A notebook on a 71-residue minibinder for a DUF1566 domain-containing protein

The target was a DUF1566 domain-containing protein from Vibrio parahaemolyticus, and the sequence used may be one domain of it. Every structure, contact and binding outcome given here was computed rather than measured.

Target sequence: MGGATDLTDVVDWSGQDTAIAAVGSGGLVIGSSLGSTTTQASTTNSIGGTITSEPSTIDVKTLVSITVSPSDVSIGIGESQQLTVTGYFSYSTEGDISEVVTWNVTDPNIAVISEGAGGSLVSGGTAAYGATTAVAMSQGITSNTVNISAINTLAGPAIDVLDVTNGDGTGKLYVNSPSVAYLDSIGGSDSSGVFAETTPVGDFYVYTWEQANTLCDTYNAQRLAGRTNWRLPEASELQELQGTYSNLFNARGWPVNLLYWSNSLVGSGPNHYLVSLLLELTSGNNFDAYYTSCTSEP

Starting binder sequence: MKYEQIGSARVEVEYDDDEPGSIPVEGDIYELVDDNGEPVYQLLVKYKRKDGTKVIKAFWLDEEELEELLS

Predicted starting complex, target first:
């Protein structure tokens, strides 16, 4: 038998039920409706006869249901969770459709879910913590409900290490003012009492300016995040932090109902500027003890 | 300096530990000025819990709340 010649571009494609699928020039198949059809190639020989290939079967599959797993998600500060979105099709087939679904999140202030390439990744929203729900949607089909909890643990024995330059812990770092539970878990530092915070609910230590510097030295001794150069930020650094993130409780779960110490003198001193991480506010008045965010540059 | 106490008020502070009841305290009301020159108000209270822990608590006030507390 001689060699075969590729006739894909020079034959007529026919035989299909175009209500189910259509075959265009070059053999491209476009599905239209659920079902099974056939297609075949033909050409005309030199005496007007038709040469027709064996039929090929085209099966058009329709999405029947969507399942999302896991259906209960807890995400903490800076965390994300990849969901697996499985489409079940006619003829008992299935496939991963994570990158083609759209999402409806009941409260997008609490959580967001990515779409498109890298889709179906759950992360915290920018304005709230708590519980919400979501469903995936494709082709008029709605998935099971996903229950999402965005969790703030910073009133417990945890601390947030925020990298404002690189996002991976290698850049310029800030930490929230520590809870009683966290600071006690690392051996404590001198403080001037407890603030009964409501955002998040819990107890956080407060500091004189001198105690705030001592806290940063405690972090140096502990090698927090592998760093030994923790210090009080300048007021301009805290203002930039607030300008970037707005309300730091909403953005990162930080305690914000008290001002934060800076290293910046008011005039020739002895007062230092205080900066809000709740709203755009800077004060030169030192009446009490306040919160502390230490910073570390690489 | 333009950060000053502008008044005080007696308020009832609920205990934070699921214990029923409240404690009457006198809180100090402060006016602060944000970076845009607009006033912001805070009520600051200090008290002790039943276990002896010294506590500070703050409440941000809008103008209606401020007027009610100072009236």
């Amino acid at each position: 038998m001689g060699g075969a010649t590729d006739l894909t571009d020079v034959v007529d494609w026919s035989g299909q039920d175009t209500a189910i699928a259509a075959v265009g020039s070059g053999g491209l198949v476009i599905g239209s409706s659920l079902g099974s059809t056939t297609t075949q190639a033909s050409t005309t020989n030199s005496i007007g006869g038709t040469i027709t290939s064996e039929p090929s079967t085209i099966d058009v599959k329709t999405l029947v249901s969507i399942t999302v797993s896991p259906s209960d998600v807890s995400i903490g500060i800076g965390e994300s969770q990849q969901l697996t979105v499985t489409g079940y099709f006619s003829y008992s087939t299935e496939g991963d459709i994570s990158e083609v679904v759209t999402w409806n999140v009941t409260d997008p202030n609490i959580a967001v879910i990515s779409e498109g390439a890298g889709g179906s990744l759950v992360s915290g929203g920018t304005a709230a913590y708590g519980a919400t729900t979501a469903v995936a949607m494709s082709q008029g089909i709605t998935s099971n409900t996903v229950n999402i909890s965005a969790i703030n643990t910073l009133a417990g024995p945890a601390i947030d290490v925020l990298d404002v330059t690189n996002g991976d812990g290698t850049g310029k770092l800030y930490v929230n003012s520590p809870s009683v539970a966290y600071l006690d878990s690392i051996g404590g530092s001198d403080s001037s009492g407890v603030f009964a915070e409501t955002t998040p609910v819990g107890d956080f230590y407060v500091y004189t300016w001198e105690q705030a510097n001592t806290l940063c030295d405690t972090y140096n001794a502990q090698r927090l995040a592998g760093r030994t150069n923790w210090r009080l930020p300048e007021a301009s650094e805290l203002q930039e932090l607030q300008g970037t993130y707005s309300n730091l409780f909403n953005a990162r779960g930080w305690p914000v109902n008290l001002l934060y110490w800076s290293n910046s003198l008011v005039g020739s001193g002895p007062n230092h500027y205080l900066v809000s991480l709740l709203l755009e506010l800077t004060s030169g008045n030192n009446f009490d003890a306040y919160y502390t965010s230490c910073t570390s540059e690489p | 300096m333009k950060y000053e106490q502008i008044g005080s008020a007696r308020v009832e502070v609920e205990y934070d530990d699921d214990e029923p009841g409240s404690i009457p305290v006198e809180g100090d009301i402060y006016e602060l000025v944000d970076d845009n020159g607009e006033p912001v108000y805070q009520l600051l209270v200090k008290y002790k819990r039943k276990d002896g822990t010294k506590v500070i608590k703050a409440f941000w006030l809008d103008e209606e709340e401020l007027e009610e507390l100072l009236s």

The starting design lay against target strands around V194 to A196 and loops around N257 and L278 to F287. On the binder's fourth strand, the backbone of I56 hydrogen-bonded with the backbones of target V194 and A196, while I56 and A58 packed against F195 and K57 lay along A196. W60, further along that strand, hydrogen-bonded to N257 and packed against N257 and L278. On the other strands, Y3 met S283, Y30 met F287, L32 met L281, and Q42 hydrogen-bonded to the backbone of N257. Two salt bridges, K46 with D288 and R49 with D203, added charge pairing.

The first candidate carried D to E at position 35, in a binder loop. D35 had sat near target E280 with little real contact, one acid facing another. As a result of this mutation, predicted affinity held about level, and the starting design remained the best design so far. E35 still faced E280 with the same negative charge, so the mutation probably left the local chemistry much as it was.

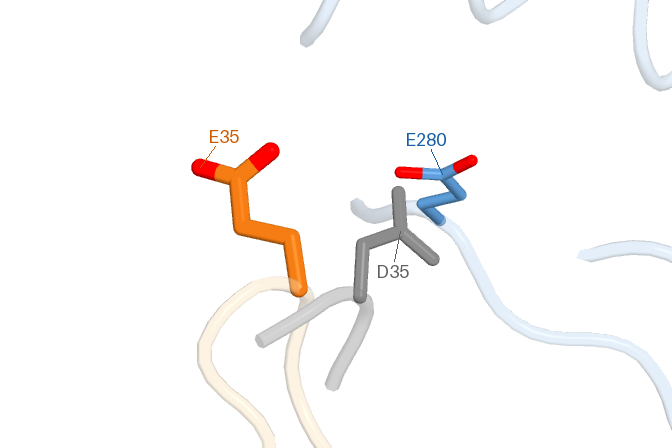
D35E in close-up with target residue E280; the old side chain is gray, the new one orange and the target blue. Throughout, dashed lines are the polar contacts of just the one model drawn; the discussion ignores those that don't recur across predictions.

The second candidate combined K to V at position 57 with W to S at position 60, both on the fourth strand. K57 had packed against A196, and W60 had held N257 and L278. If this binder is edited by these two mutations together, it is predicted to bind the target far less strongly, so the pair was set aside. The model could not settle on a placement for the binder, which left no new contacts to read. Serine is much smaller than tryptophan and has no aromatic ring, a likely handicap, but this candidate alone could not divide the blame between the two positions.

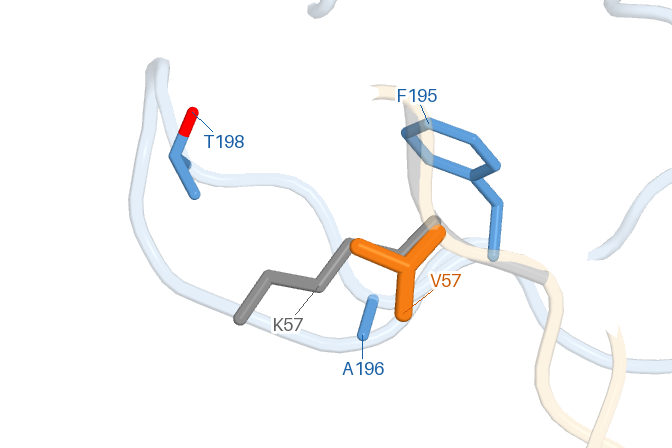
K57V in close-up, with target residues F195, A196 and T198.

Next came L to F at position 32, on the second strand, where L32 had packed against target L281. The way I see it, this mutation was a non-event for predicted binding, and the best design so far stayed unchanged. F32 packed against L281 as well. Both side chains are nonpolar, which probably explains why one could stand in for the other.

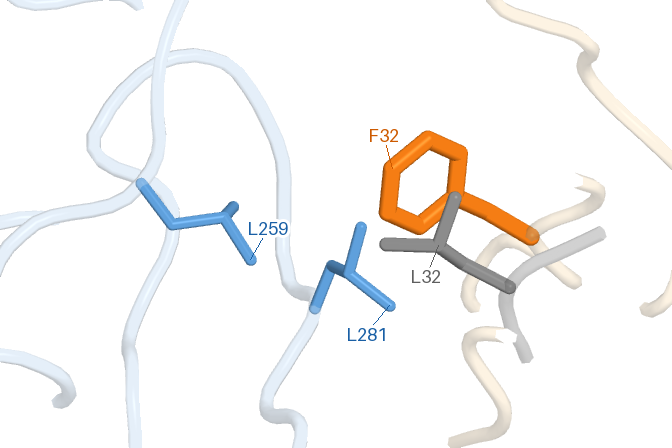
L32F in close-up, with target residues L259 and L281.

Position 57 was then changed by itself, K to P. The lysine there had packed against A196, in the middle of the strand that paired with the target. So here's the deal with the K57P variant: it was predicted to bind the target far worse, and it was dropped. No dependable placement came out of the model. Proline is rigid and lacks the backbone N-H that strands normally use for hydrogen bonding, so it may have disturbed the strand itself.

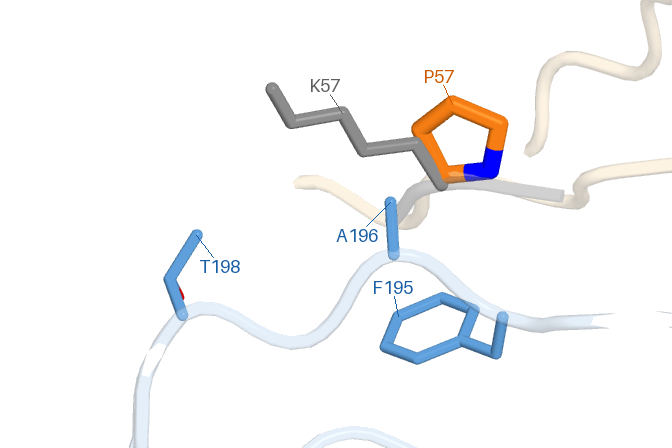
K57P in close-up, with target residues F195, A196 and T198.

Another candidate took W to S at position 60 alone, removing the side chain that had hydrogen-bonded to N257 and packed against N257 and L278. As a result of this mutation, predicted affinity fell sharply, and the candidate was not kept. Again the binder had no reliable position in the model. This showed that the change at 60 was damaging by itself, probably because serine is too small to replace tryptophan's broad aromatic surface. It left open what valine at 57 would do alone.

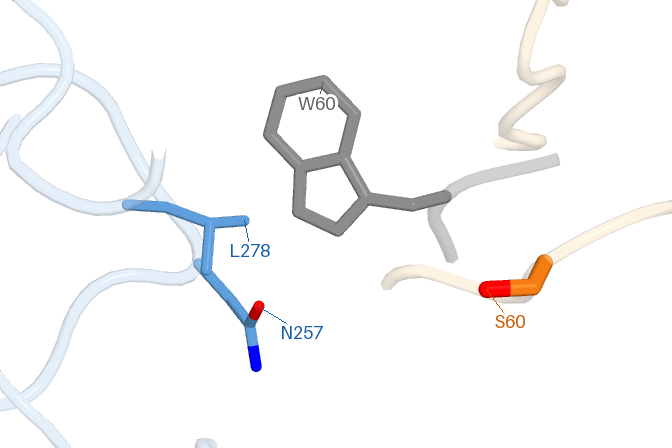
W60S in close-up, with target residues N257 and L278.

V to K at position 55 followed, also on the fourth strand. V55 had only brushed against target V194 and A196. If this binder is edited by V to K at position 55, it is predicted to bind the target far less strongly, and the mutation was left out. The model gave no trustworthy pose. A long, charged side chain in place of a compact nonpolar one, next to valine and alanine, is a plausible cause.

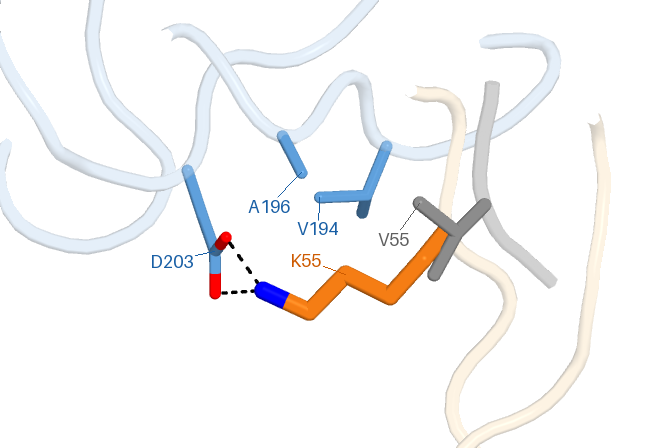
V55K in close-up, with target residues V194, A196 and D203.

Position 57 was visited again, this time with K to R. In the best design so far, K57 still packed against A196. The way I see it, this mutation was a gain for predicted binding, and it was carried forward as the new best design so far. R57 packed against A196 just as the lysine had, while binder D16 came near target D203, two like charges that would not be expected to help. The listed contacts therefore don't explain the gain; all that can be said is that arginine kept the positive charge and added some size.

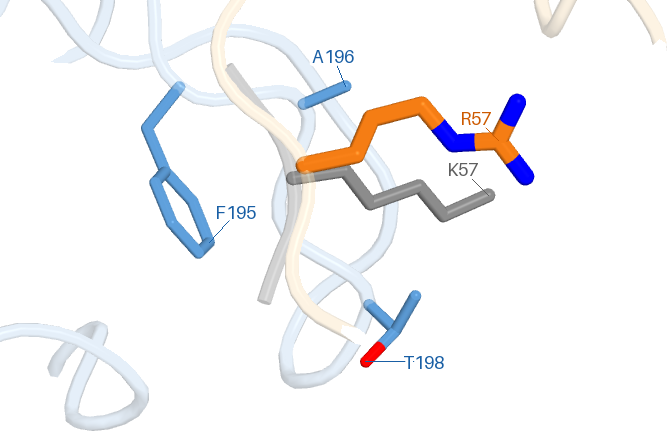
K57R in close-up, with target residues F195, A196 and T198.

With R57 in place, a candidate paired Q to L at position 5, on the first strand, with I to M at position 56. Q5 had made only slight contact with F287, while I56 had packed against F195 and shared backbone hydrogen bonds with V194 and A196. So here's the deal with this double variant: it was predicted to bind the target better, and both mutations were kept. L5 now packed against F287. M56 held its backbone bonds and its contact with F195, and also reached V206, L258 and D288. Binder D16 packed against A196 as well. More nonpolar contact probably helped, though the two mutations were never separated.

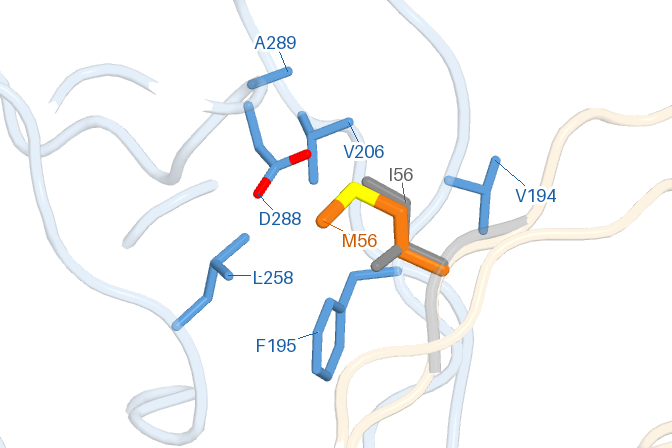
I56M in close-up, with target residues V194, F195, V206, L258, D288 and A289.

D to N at position 51 came next, in a loop where D51 had no steady contact with the target. As a result of this mutation, predicted affinity held about the same, and the best design so far was unchanged. N51 made no steady contact either, so losing the negative charge there probably mattered little to the interface.

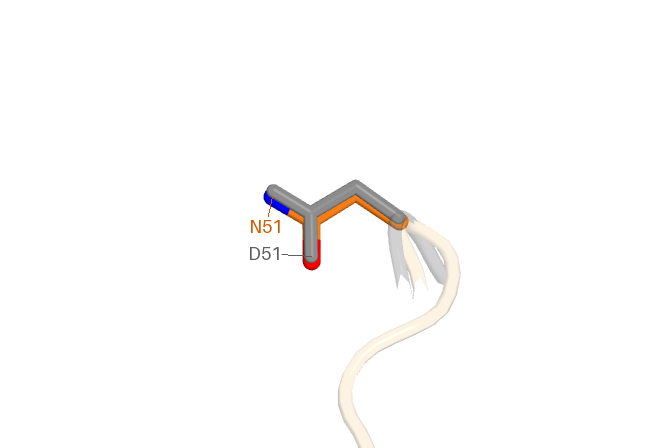
D51N in close-up, with no target residue near enough to be drawn.

On the third strand, V to F at position 40 was tried where V40 had lacked a steady target contact. If this binder is edited by V to F at position 40, it is predicted to bind the target more strongly, and the mutation was carried forward. F40 packed against L279. Elsewhere, Y3 gained packing against L274 and N286 and a hydrogen bond from its backbone to N286, while the K46 salt bridge with D288 and the M56 contact with that same residue were lost. The larger aromatic side chain probably helped by covering nonpolar L279.

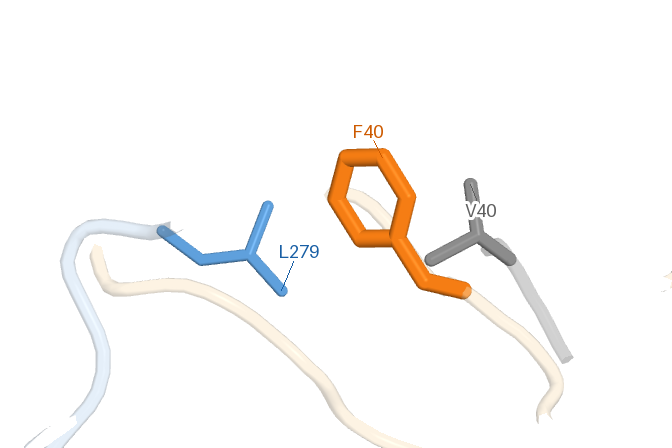
V40F in close-up, with target residue L279.

In this updated design, L32 packed against both L279 and L281, and the mutation tested there was L to K. The way I see it, this was a heavy loss for predicted binding, and it was set aside. K32 kept contact with L281 but not L279. Y3 also lost L274, Y30 lost N286, and the backbone hydrogen bond between D35 and E280 disappeared. Phenylalanine had been tolerated here earlier, so the likely problem was a positive charge among leucines.

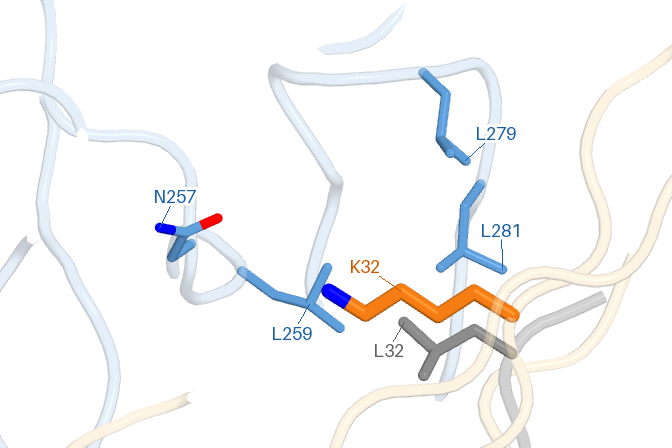
L32K in close-up, with target residues N257, L259, L279 and L281.

Two mutations then arrived together: R to Q at position 49 and A to F at position 58. R49 had formed a salt bridge with target D203, and A58 had packed against F195. So here's the deal with this variant: it was predicted to bind the target far worse, and neither mutation was kept. The model found no convincing pose. Glutamine has no charge to pair with D203, and phenylalanine is much bulkier than alanine; either change, or both, could be responsible.

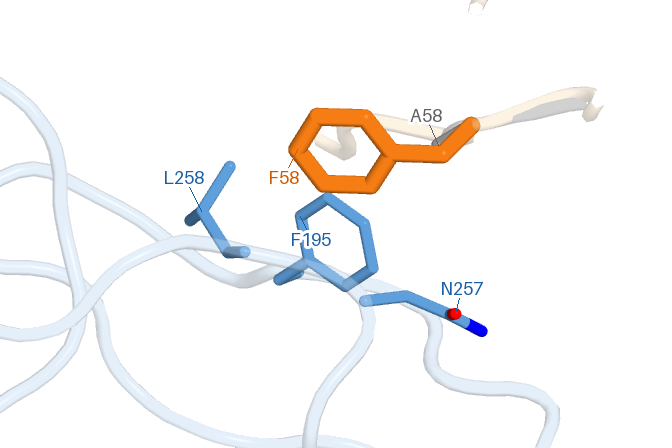
A58F in close-up, with target residues F195, N257 and L258.

E to D at position 4 was a smaller change on the first strand, where E4 had lightly touched N286. As a result of this mutation, predicted affinity stayed about the same, and glutamate was retained. D4 also touched N286 only lightly. The two acids share a charge and differ modestly in size, which fits the flat result.

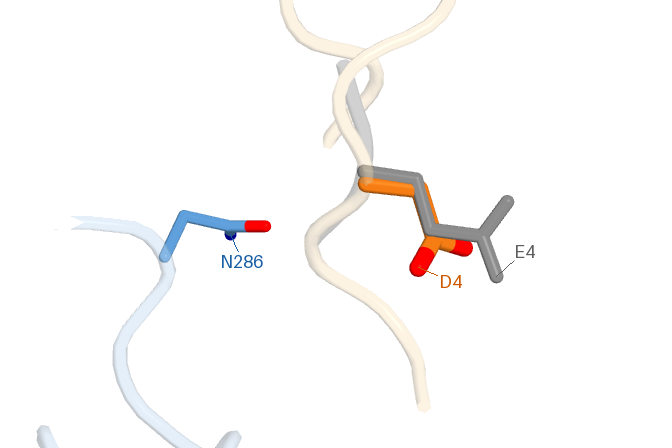
E4D in close-up, with target residue N286.

K to R at position 2 was tested near the binder's start, where K2 had skimmed L281, T282 and S283. If this binder is edited by K to R at position 2, it is predicted to bind the target just as strongly, give or take, and the lysine stayed. R2 made the same light contacts and added one with E280, while T53 lost its packing against V194. Keeping the positive charge at a lightly used position probably changed little.

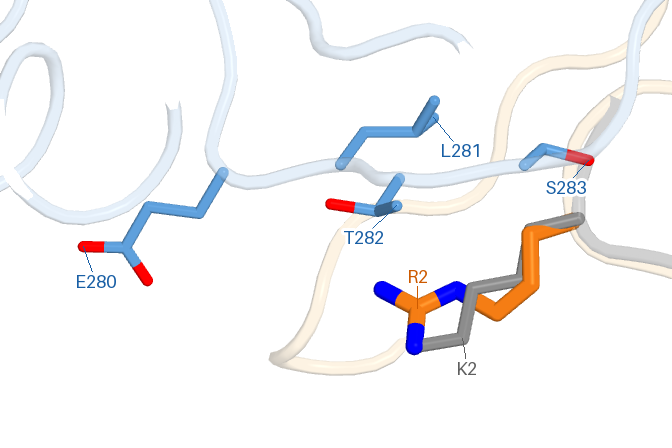
K2R in close-up, with target residues E280, L281, T282 and S283.

The overall best was therefore the design carrying L5, F40, M56 and R57, predicted to bind far better than the starting design.

Final binder sequence: MKYELIGSARVEVEYDDDEPGSIPVEGDIYELVDDNGEPFYQLLVKYKRKDGTKVMRAFWLDEEELEELLS

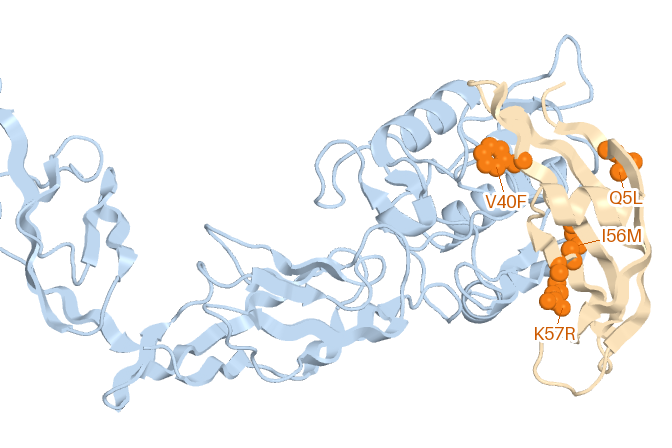
The whole final complex, with the target pale blue, the binder pale orange and the side chains that differ from the start as orange spheres.

Taken together, the predictions favor a binder that keeps its fourth strand paired with V194 and A196 and covers the target's nonpolar patches. Position 60 wants tryptophan's large aromatic side chain for N257 and L278, and serine should be avoided. Position 57 favors arginine over lysine and rejects proline; valine failed only alongside the serine at 60, so its own effect is unknown. Position 55 suits valine rather than lysine. Position 32 needs a nonpolar side chain, leucine or phenylalanine, to meet the leucines at 279 and 281, and lysine is a poor choice. Phenylalanine at 40 adds cover over L279. Leucine at 5 and methionine at 56 are favored as a pair, with their separate shares unresolved. Arginine at 49 and alanine at 58 are best left alone, since changing both was costly and the culprit is unknown. Positions 2, 4, 35 and 51 tolerated the modest swaps tried, so they look like poor places to seek large gains through similar changes.